# Mutating an antibody Fv against a FixH family protein

The target was a FixH family protein from Streptomycetaceae, possibly a single domain of it. The binding site spanned several strands and neighboring loops, mixing acidic residues and threonines with a few hydrophobic side chains.

Target sequence: MQLKLPYDTGGKEPGAKGTATLTVNPATTGGNQLTLVVAAADGKPVDVPETQLSFTLPDRDLGPLPVKLTKSGTGAWSGTAQLPLAGDWVAAVVVRSSDIDQDTETKQLTIG

Starting Fv: VH: EVQLQQSGPELVKPGASVKISCKASGYTLSGNPFNWMKQSPEKSLEWIGEILIRSGFTTDNQKFKAKATLTVDKSSSTAYMQLKSLTSEDSAVYYCARKLLLYWGQGTSVTVSS VL: DIVLTQSPASLAVSLGQRATISCRASESVKSDVFQVLQWYQQKPGQPPKVLIYAASKLFSGVPARFSGSGSGTDFSLNIHPVEEDDIAMYFCQQSRRFPITFGGGTKLEIK

Folding the sequences together gives this model.
Amino acid sequence: MQLKLPYDTGGKEPGAKGTATLTVNPATTGGNQLTLVVAAADGKPVDVPETQLSFTLPDRDLGPLPVKLTKSGTGAWSGTAQLPLAGDWVAAVVVRSSDIDQDTETKQLTIG
Amino acid sequence: EVQLQQSGPELVKPGASVKISCKASGYTLSGNPFNWMKQSPEKSLEWIGEILIRSGFTTDNQKFKAKATLTVDKSSSTAYMQLKSLTSEDSAVYYCARKLLLYWGQGTSVTVSS
Amino acid sequence: DIVLTQSPASLAVSLGQRATISCRASESVKSDVFQVLQWYQQKPGQPPKVLIYAASKLFSGVPARFSGSGSGTDFSLNIHPVEEDDIAMYFCQQSRRFPITFGGGTKLEIK
Repeated sequence: MQLKLPYDTGGKEPGAKGTATLTVNPATTGGNQLTLVVAAADGKPVDVPETQLSFTLPDRDLGPLPVKLTKSGTGAWSGTAQLPLAGDWVAAVVVRSSDIDQDTETKQLTIG
Repeated sequence: EVQLQQSGPELVKPGASVKISCKASGYTLSGNPFNWMKQSPEKSLEWIGEILIRSGFTTDNQKFKAKATLTVDKSSSTAYMQLKSLTSEDSAVYYCARKLLLYWGQGTSVTVSS
Repeated sequence: DIVLTQSPASLAVSLGQRATISCRASESVKSDVFQVLQWYQQKPGQPPKVLIYAASKLFSGVPARFSGSGSGTDFSLNIHPVEEDDIAMYFCQQSRRFPITFGGGTKLEIK
């Protein structure tokens, strides 16, 4: 499953505006492999100072469950998450483009 | 440059509700969340929660979850906090802030008197 | 919750001397590349004003006599030389983990 999250931190530096793409595999209950790629408006991966990822299941008041992300390449981070319940989860992605500029964007993801 | 203008002071009776506004101006179309803080007299600041401007998704301090409801109107770049079932313990100055709490509103004084 | 403990609770410093305020966190406030700790000044009837962000970086328009240092759990705010305009409350704040928390504050006076 792939989620695209347009973002804009309000900064003026490269990577302040673009799209965060989250890949969740297999997108089922239990262990999931995660890849987060941040790309500038031209579609090229861009290194930003920091990214964060969490999952919340609002219907069950569960979360936010933070994900440990490890840098895996230019503009790329990877990690794993245990998603213990089926339902409509919310993925929250933070992109920090400078010391003072960041944006948090969300997308729904159905796990079942 | 972000400027935050909060609504004016409130004098209310116990059991009432109030709704405080925080309007962002300048170049505020970024996705920086609105944060809310409480400052009681002679006490440190307490974080109430944050709300995302585009989605309205909230992350609340559990201590305030039953007391405060956060909403946002993204068309006017205005965040709201409603405080319900007011008691004297809710008398405080309430602040909004954005951009990693670097920019603060002027504060809204709420006084609950019997 | 990350508890921030400031010391001293108050201090009196002669004009032109150095004031040092300590902030200790109950757990590390470091993200991958940032110390997520800020210092504020607050005068009566005013909102807090940021002085230092990322533990040691001076915010735009803040006089260079303010400086921050430290990492992980132990942080300091230094004011040198102290001026009369510096009479205020000072406090630290972390955003490493929710809930966001603040130190209890330090009152600076001129003796």

Numbering is sequential along each chain, without an antibody numbering scheme. All structures and binding effects are computed estimates that only experiments could confirm. Each trial was compared with the template, the best design up to that point.

## Trial 1: heavy-chain p.Pro33Ala

When p.Pro33Ala was modeled, the complex was stabilized. Neither residue at this CDR-H1 position made steady target contact. However, heavy-chain Asn32 gained a hydrogen bond to the backbone of target Thr104, and light-chain Phe34 gained contact with target Ser98. Removing proline's constraining ring may have let the loop settle differently. This variant became the template.

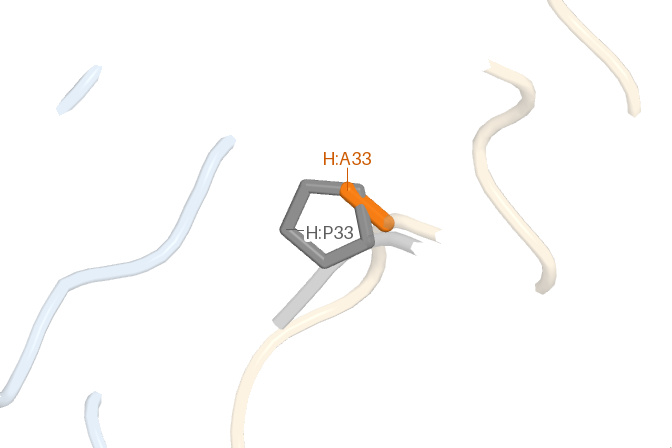
Heavy-chain p.Pro33Ala, with no target residue near enough to draw; close-ups show old side chains in gray, new ones in orange and target residues in blue. Each close-up shows one of several predicted models, with close polar atoms joined by dashes; a bond that most other predictions lack is treated as absent in the text.

## Trial 2: heavy-chain p.Ser30Thr

For p.Ser30Thr, predicted binding was on par with the template. Both residues at this CDR-H1 position rested against target Gly10, so the extra methyl group apparently added little. The template was kept.

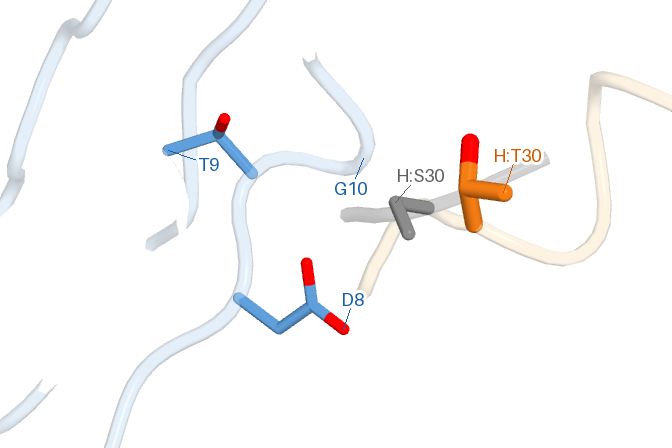
Heavy-chain p.Ser30Thr with target Asp8, Thr9 and Gly10.

## Trial 3: heavy-chain p.Ser55Thr / light-chain p.Ser31Phe / p.Arg97Val

This combination was predicted to be detrimental to binding and was dropped. In CDR-H2, Thr55 formed a hydrogen bond with target Thr106, which serine had only grazed. In CDR-L1, Phe31 lay against target Glu50 and Gln52 but lost serine's hydrogen bond to Glu50. Position 97 in CDR-L3 made no steady contact either way. Replacing a carboxylate's polar partner with a nonpolar ring may have hurt, though no mutation was isolated.

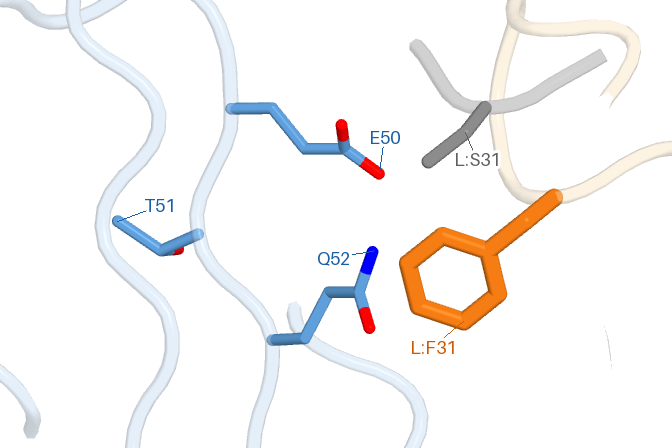
Light-chain p.Ser31Phe with target Glu50, Thr51 and Gln52.

## Trial 4: heavy-chain p.Asn32Pro / p.Leu102Ala / light-chain p.Phe98Ser

With these mutations, the binder was expected to fall far short of the template. Pro32, which has no hydrogen bond donor, lost asparagine's bond to the target Thr104 backbone. In CDR-H3, the shorter Ala102 no longer reached target Ile100, and in CDR-L3, Ser98 lost a faint contact with target Pro64. Polar and hydrophobic contacts disappeared together, so their costs could not be separated.

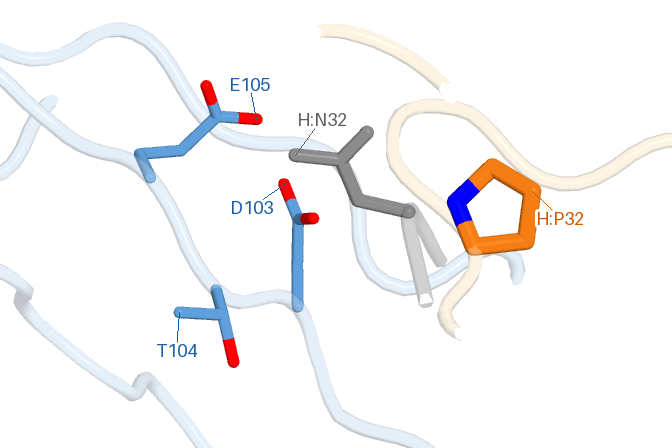
Heavy-chain p.Asn32Pro with target Asp103, Thr104 and Glu105.

## Trial 5: heavy-chain p.Ser30Tyr / p.Leu52Pro / p.Phe57Leu

Modeling this set greatly destabilized the complex. Tyr30 lost contact with target Gly10. In CDR-H2, Pro52 met target Glu105 and Thr106 instead of Thr104. Phe57 had covered target Thr56, Val90 and Thr106, whereas Leu57 made a backbone hydrogen bond to Thr106 and lay against Lys107 and Gln108. Heavy-chain Asn32 also lost its bond to target Thr104. CDR-H2 seemed to have slid along the strand, away from its hydrophobic patch.

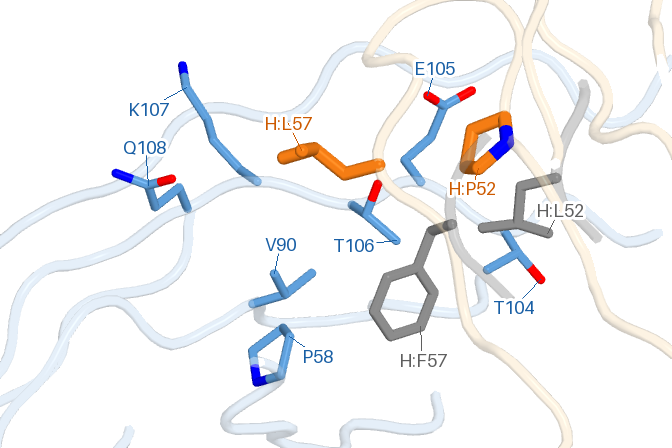
Heavy-chain p.Phe57Leu and p.Leu52Pro with target Pro58, Val90 and Thr104 through Gln108.

## Trial 6: heavy-chain p.Ser55Leu / light-chain p.Phe34Pro / p.Val36Ala

Computed binding for this variant showed a loss relative to the template. Leu55 made fuller contact with target Thr106. In CDR-L1, however, Phe34 had spanned target Pro49, Glu50, Arg96, Ser98 and Asp99, while proline reached only Asp99. Ala36 lost valine's glancing contact with target Arg96, and light-chain Ser31 lost its hydrogen bond. Removing the broad ring was a plausible cause.

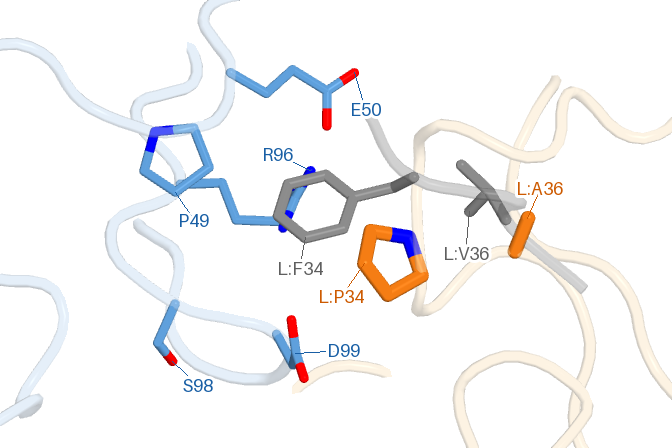
Light-chain p.Phe34Pro and p.Val36Ala with target Pro49, Glu50, Arg96, Ser98 and Asp99.

## Trial 7: heavy-chain p.Ala33Pro / p.Ile53Leu / light-chain p.Ile100Tyr

Together, these mutations were predicted to be highly detrimental. None of these positions, in CDR-H1, CDR-H2 and CDR-L3 respectively, steadily touched the target before or after. Yet heavy-chain Asn32 lost its bond to target Thr104, and heavy-chain Arg54 lost its salt bridge to target Asp103. The former loss reversed a gain from trial 1, casting suspicion on the restored proline.

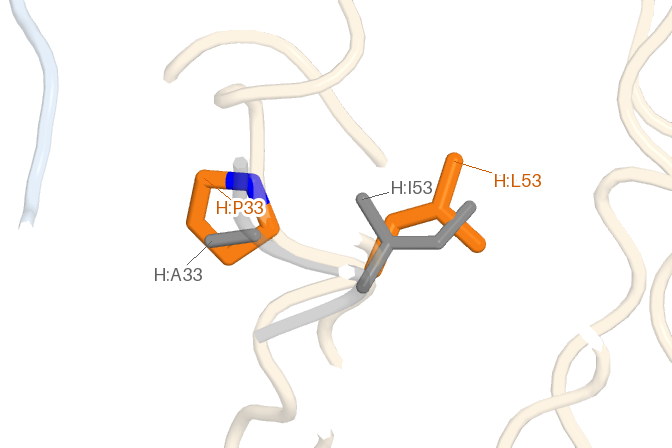
Heavy-chain p.Ala33Pro and p.Ile53Leu, with no target residue near enough to draw.

## Trial 8: light-chain p.Val36Asn

With p.Val36Asn included, the binder was expected to outbind the template. Valine had only brushed target Arg96, whereas asparagine hydrogen-bonded to it; an amide oxygen is a natural acceptor for arginine. This apparently outweighed a new like-charge approach between light-chain Asp32 and target Glu50. The variant became the template.

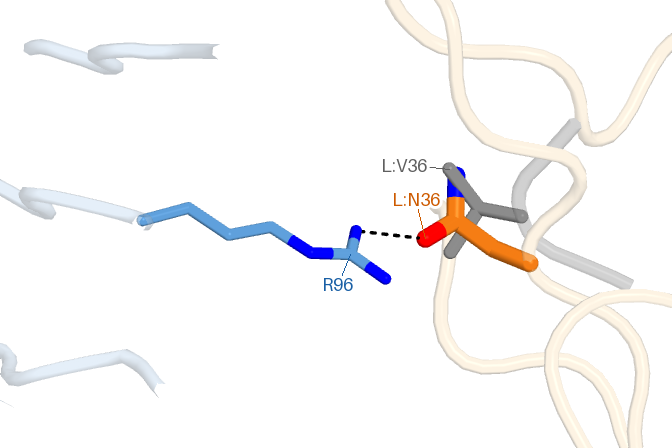
Light-chain p.Val36Asn with target Arg96.

## Trial 9: light-chain p.Phe34Gln

When p.Phe34Gln was modeled, the complex was destabilized. Of phenylalanine's broad footprint, glutamine kept only a faint contact with target Arg96. Light-chain Ser31 and Asn36 also lost their hydrogen bonds to the target, suggesting that the ring had helped position the surrounding loop.

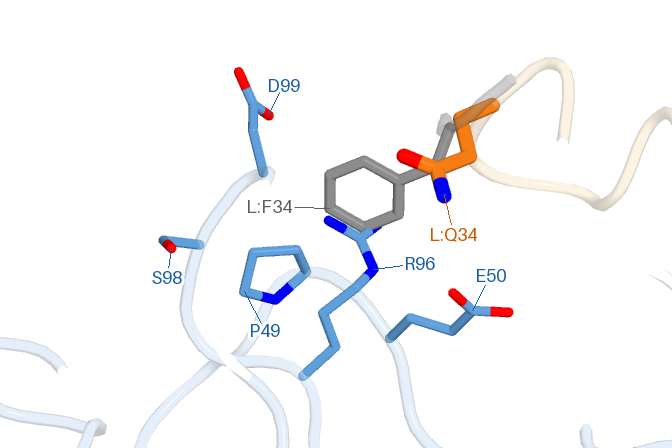
Light-chain p.Phe34Gln with target Pro49, Glu50, Arg96, Ser98 and Asp99.

## Trial 10: light-chain p.Phe34His

The p.Phe34His variant showed a predicted loss in binding against the template. Histidine touched and hydrogen-bonded to target Arg96 and Asp99 but gave up Pro49, Glu50 and Ser98. As with glutamine, a polar side chain seemed unable to replace phenylalanine's wide coverage, so Phe34 stayed.

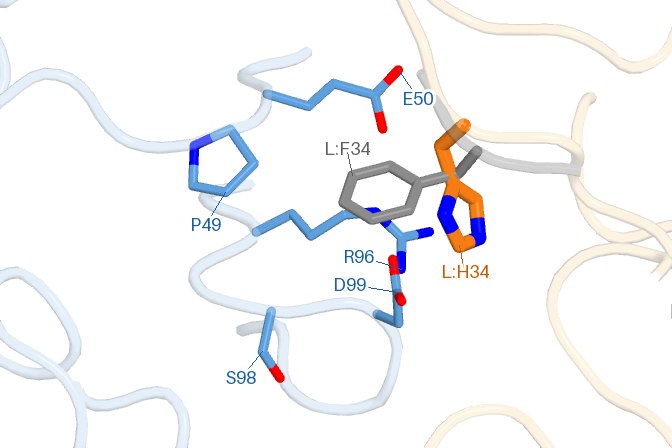
Light-chain p.Phe34His with target Pro49, Glu50, Arg96, Ser98 and Asp99.

## Trial 11: heavy-chain p.Ser30Asp / p.Leu52Phe / p.Leu100Phe

This set was predicted to harm binding severely. Asp30 sat closer against target Gly10, Phe52 kept leucine's contact with target Thr104, and Phe100 in CDR-H3 added target Asp101 to Ile100 and Gln102. Elsewhere, heavy-chain Asn32 lost its Thr104 bond and heavy-chain Phe57 left target Thr56. The bulkier rings may have displaced their neighbors, or the added negative charge may have suited this acidic site poorly.

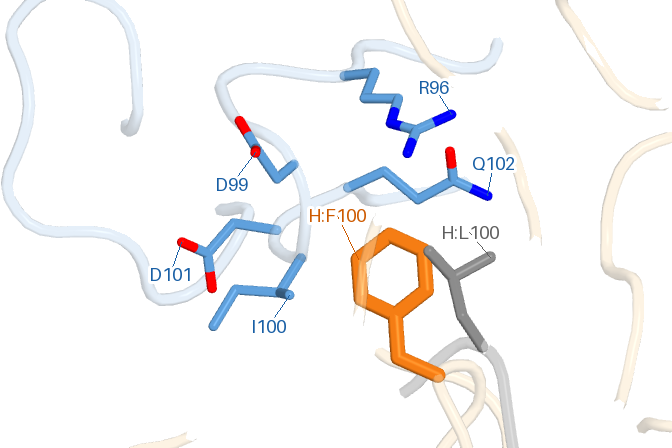
Heavy-chain p.Leu100Phe with target Arg96 and Asp99 through Gln102.

## Trial 12: heavy-chain p.Gly31Pro

Carrying p.Gly31Pro, the binder was expected to track the template closely. This CDR-H1 position exchanged marginal contacts with target Asp8 and Asp103 for one with Gln102, while heavy-chain Ser30 gained a hydrogen bond to the Asp8 backbone. The loop appeared to tolerate proline here, but the mutation was not adopted.

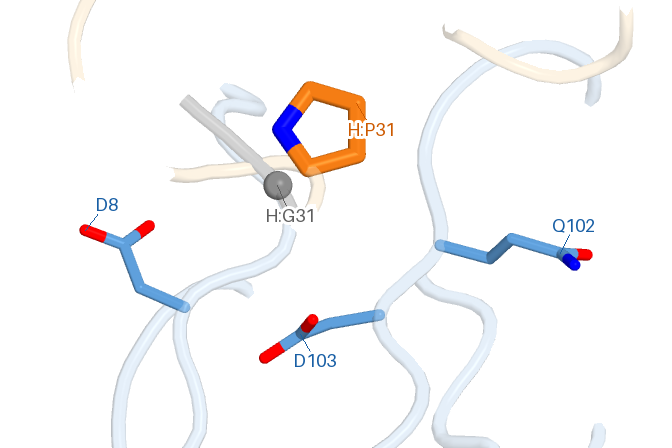
Heavy-chain p.Gly31Pro with target Asp8, Gln102 and Asp103.

## Trial 13: light-chain p.Asp32Arg

In the model, p.Asp32Arg left the complex about as stable as before. Aspartate in CDR-L1 had pressed against the like-charged target Glu50. Arginine removed that pairing but formed no salt bridge, merely skimming target Pro49, Glu50 and Lys71. Lost contact may have offset the relieved repulsion.

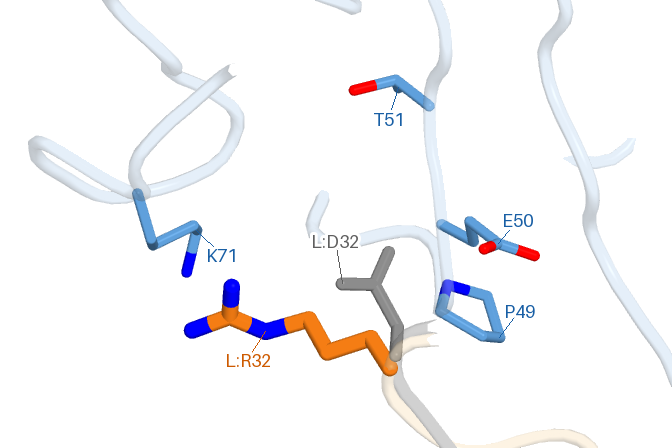
Light-chain p.Asp32Arg with target Pro49, Glu50, Thr51 and Lys71.

## Trial 14: light-chain p.Asp32Asn

For p.Asp32Asn, computed binding was level with the template. Asparagine replaced the like-charge contact with a hydrogen bond to target Glu50. The contacts did not explain why this brought no gain, and Asp32 was retained.

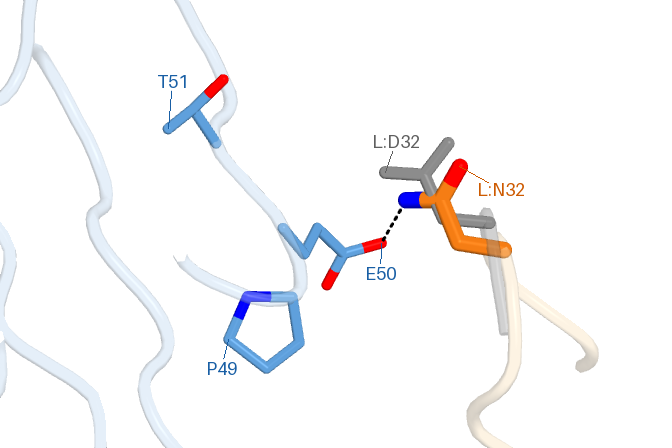
Light-chain p.Asp32Asn with target Pro49, Glu50 and Thr51.

## Trial 15: heavy-chain p.Phe57Pro / light-chain p.Asp32Asn / p.Asn36Lys

These mutations were predicted to be strongly detrimental. Pro57 kept target Thr106 but lost Thr56 and Val90, and light-chain Asn32 only grazed the target around Glu50. Lys36 formed a salt bridge with target Glu50 but replaced the hydrogen bond to Arg96 with a like-charge approach. Since p.Asp32Asn alone had been neutral, the lost ring, the misplaced charge or both were likelier causes.

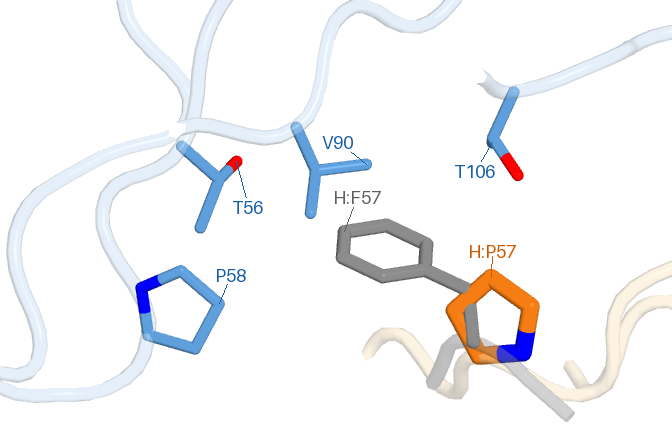
Heavy-chain p.Phe57Pro with target Thr56, Pro58, Val90 and Thr106.

## Trial 16: heavy-chain p.Ser30Tyr

With p.Ser30Tyr, the binder was expected to match the template, which was kept. Tyrosine lay against target Gly10, which serine had only just reached. Position 30 thus seemed permissive, suggesting that the loss in trial 5 arose in CDR-H2.

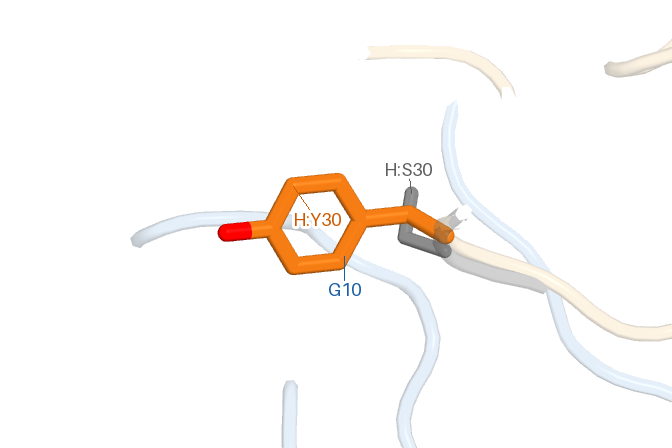
Heavy-chain p.Ser30Tyr with target Gly10.

## Trial 17: heavy-chain p.Arg54Lys

When p.Arg54Lys was modeled, the complex was essentially unaffected. Arginine in CDR-H2 had formed salt bridges with target Asp103 and Glu105; lysine kept the latter and lay against that residue. A positive charge near Glu105 appeared sufficient, and Arg54 stayed.

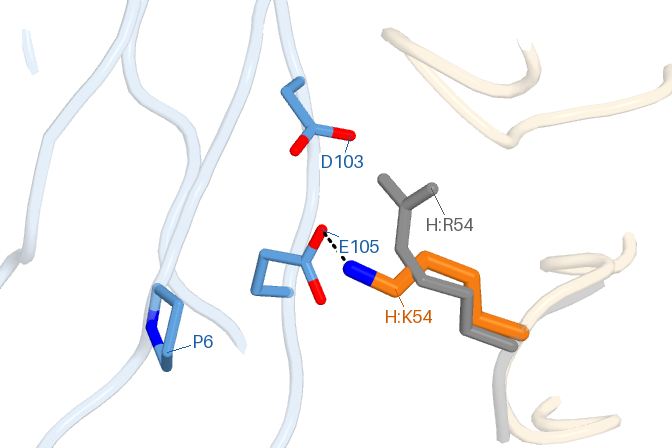
Heavy-chain p.Arg54Lys with target Pro6, Asp103 and Glu105.

## Trial 18: heavy-chain p.Ile53Leu / light-chain p.Asp32Thr / p.Ile100Tyr

Predicted binding for this variant showed a gain over the template, and all three mutations were adopted. Thr32 removed the like-charge pairing and both touched and hydrogen-bonded to target Glu50. Leu53 and Tyr100, like their predecessors, made no steady target contact, while heavy-chain Leu100 lost contact with target Ile100. Threonine could not be given sole credit, especially as asparagine's hydrogen bond there had brought no gain. The other two mutations had also appeared in trial 7, further implicating Pro33 in that loss.

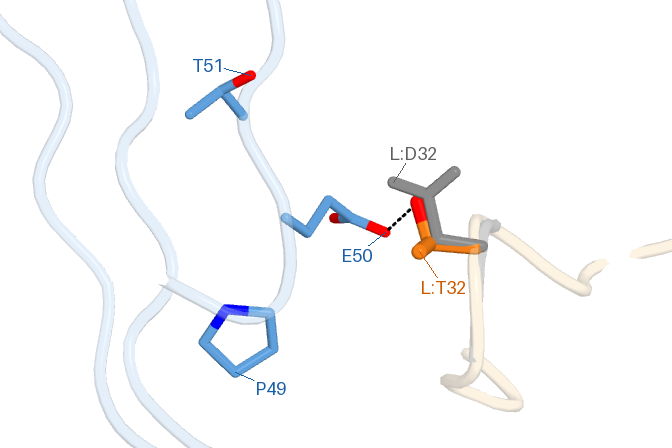
Light-chain p.Asp32Thr with target Pro49, Glu50 and Thr51.

## The resulting design

The best design came from trial 18 and carried heavy-chain p.Pro33Ala / p.Ile53Leu and light-chain p.Asp32Thr / p.Val36Asn / p.Ile100Tyr. It was predicted to bind far better than the starting Fv, with a confidently modeled interface.

Final Fv: VH: EVQLQQSGPELVKPGASVKISCKASGYTLSGNAFNWMKQSPEKSLEWIGEILLRSGFTTDNQKFKAKATLTVDKSSSTAYMQLKSLTSEDSAVYYCARKLLLYWGQGTSVTVSS VL: DIVLTQSPASLAVSLGQRATISCRASESVKSTVFQNLQWYQQKPGQPPKVLIYAASKLFSGVPARFSGSGSGTDFSLNIHPVEEDDIAMYFCQQSRRFPYTFGGGTKLEIK

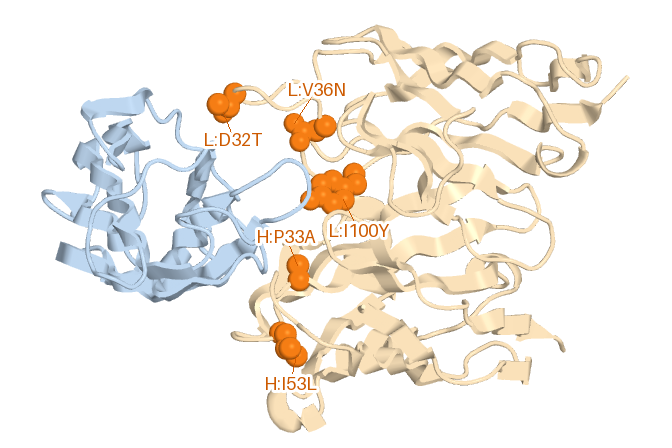
The final complex, with the target in pale blue, the binder in pale orange and side chains differing from the start as orange spheres.

## What this target wants from a binder

The predictions favored broad hydrophobic rings at light-chain Phe34, across target Pro49, Glu50, Arg96, Ser98 and Asp99, and at heavy-chain Phe57, over target Thr56, Val90 and Thr106. Evidence for Phe34 was firmer because it was mutated alone. Heavy-chain Leu52 and Leu102 supplied aliphatic contact with target Thr104 and Ile100, respectively.

Small, neutral polar side chains suited the hydrogen-bonding positions: light-chain Asn36 for target Arg96, light-chain Ser31 and Thr32 for target Glu50, and heavy-chain Asn32 for the target Thr104 backbone, apparently helped by alanine at heavy-chain position 33.

Positive charges met the other acids. Heavy-chain Arg54, or lysine there, paired with target Glu105, heavy-chain Lys65 and Lys99 with target Asp61 and Asp101, and light-chain Lys57 with target Asp99.

The predictions disfavored proline at heavy-chain position 33 and polar replacements for light-chain Phe34. Less certainly, because they were tested only in combinations, they argued against proline at heavy-chain positions 32, 52 and 57, aromatic bulk at heavy-chain positions 52 and 100, and a positive charge beside target Arg96.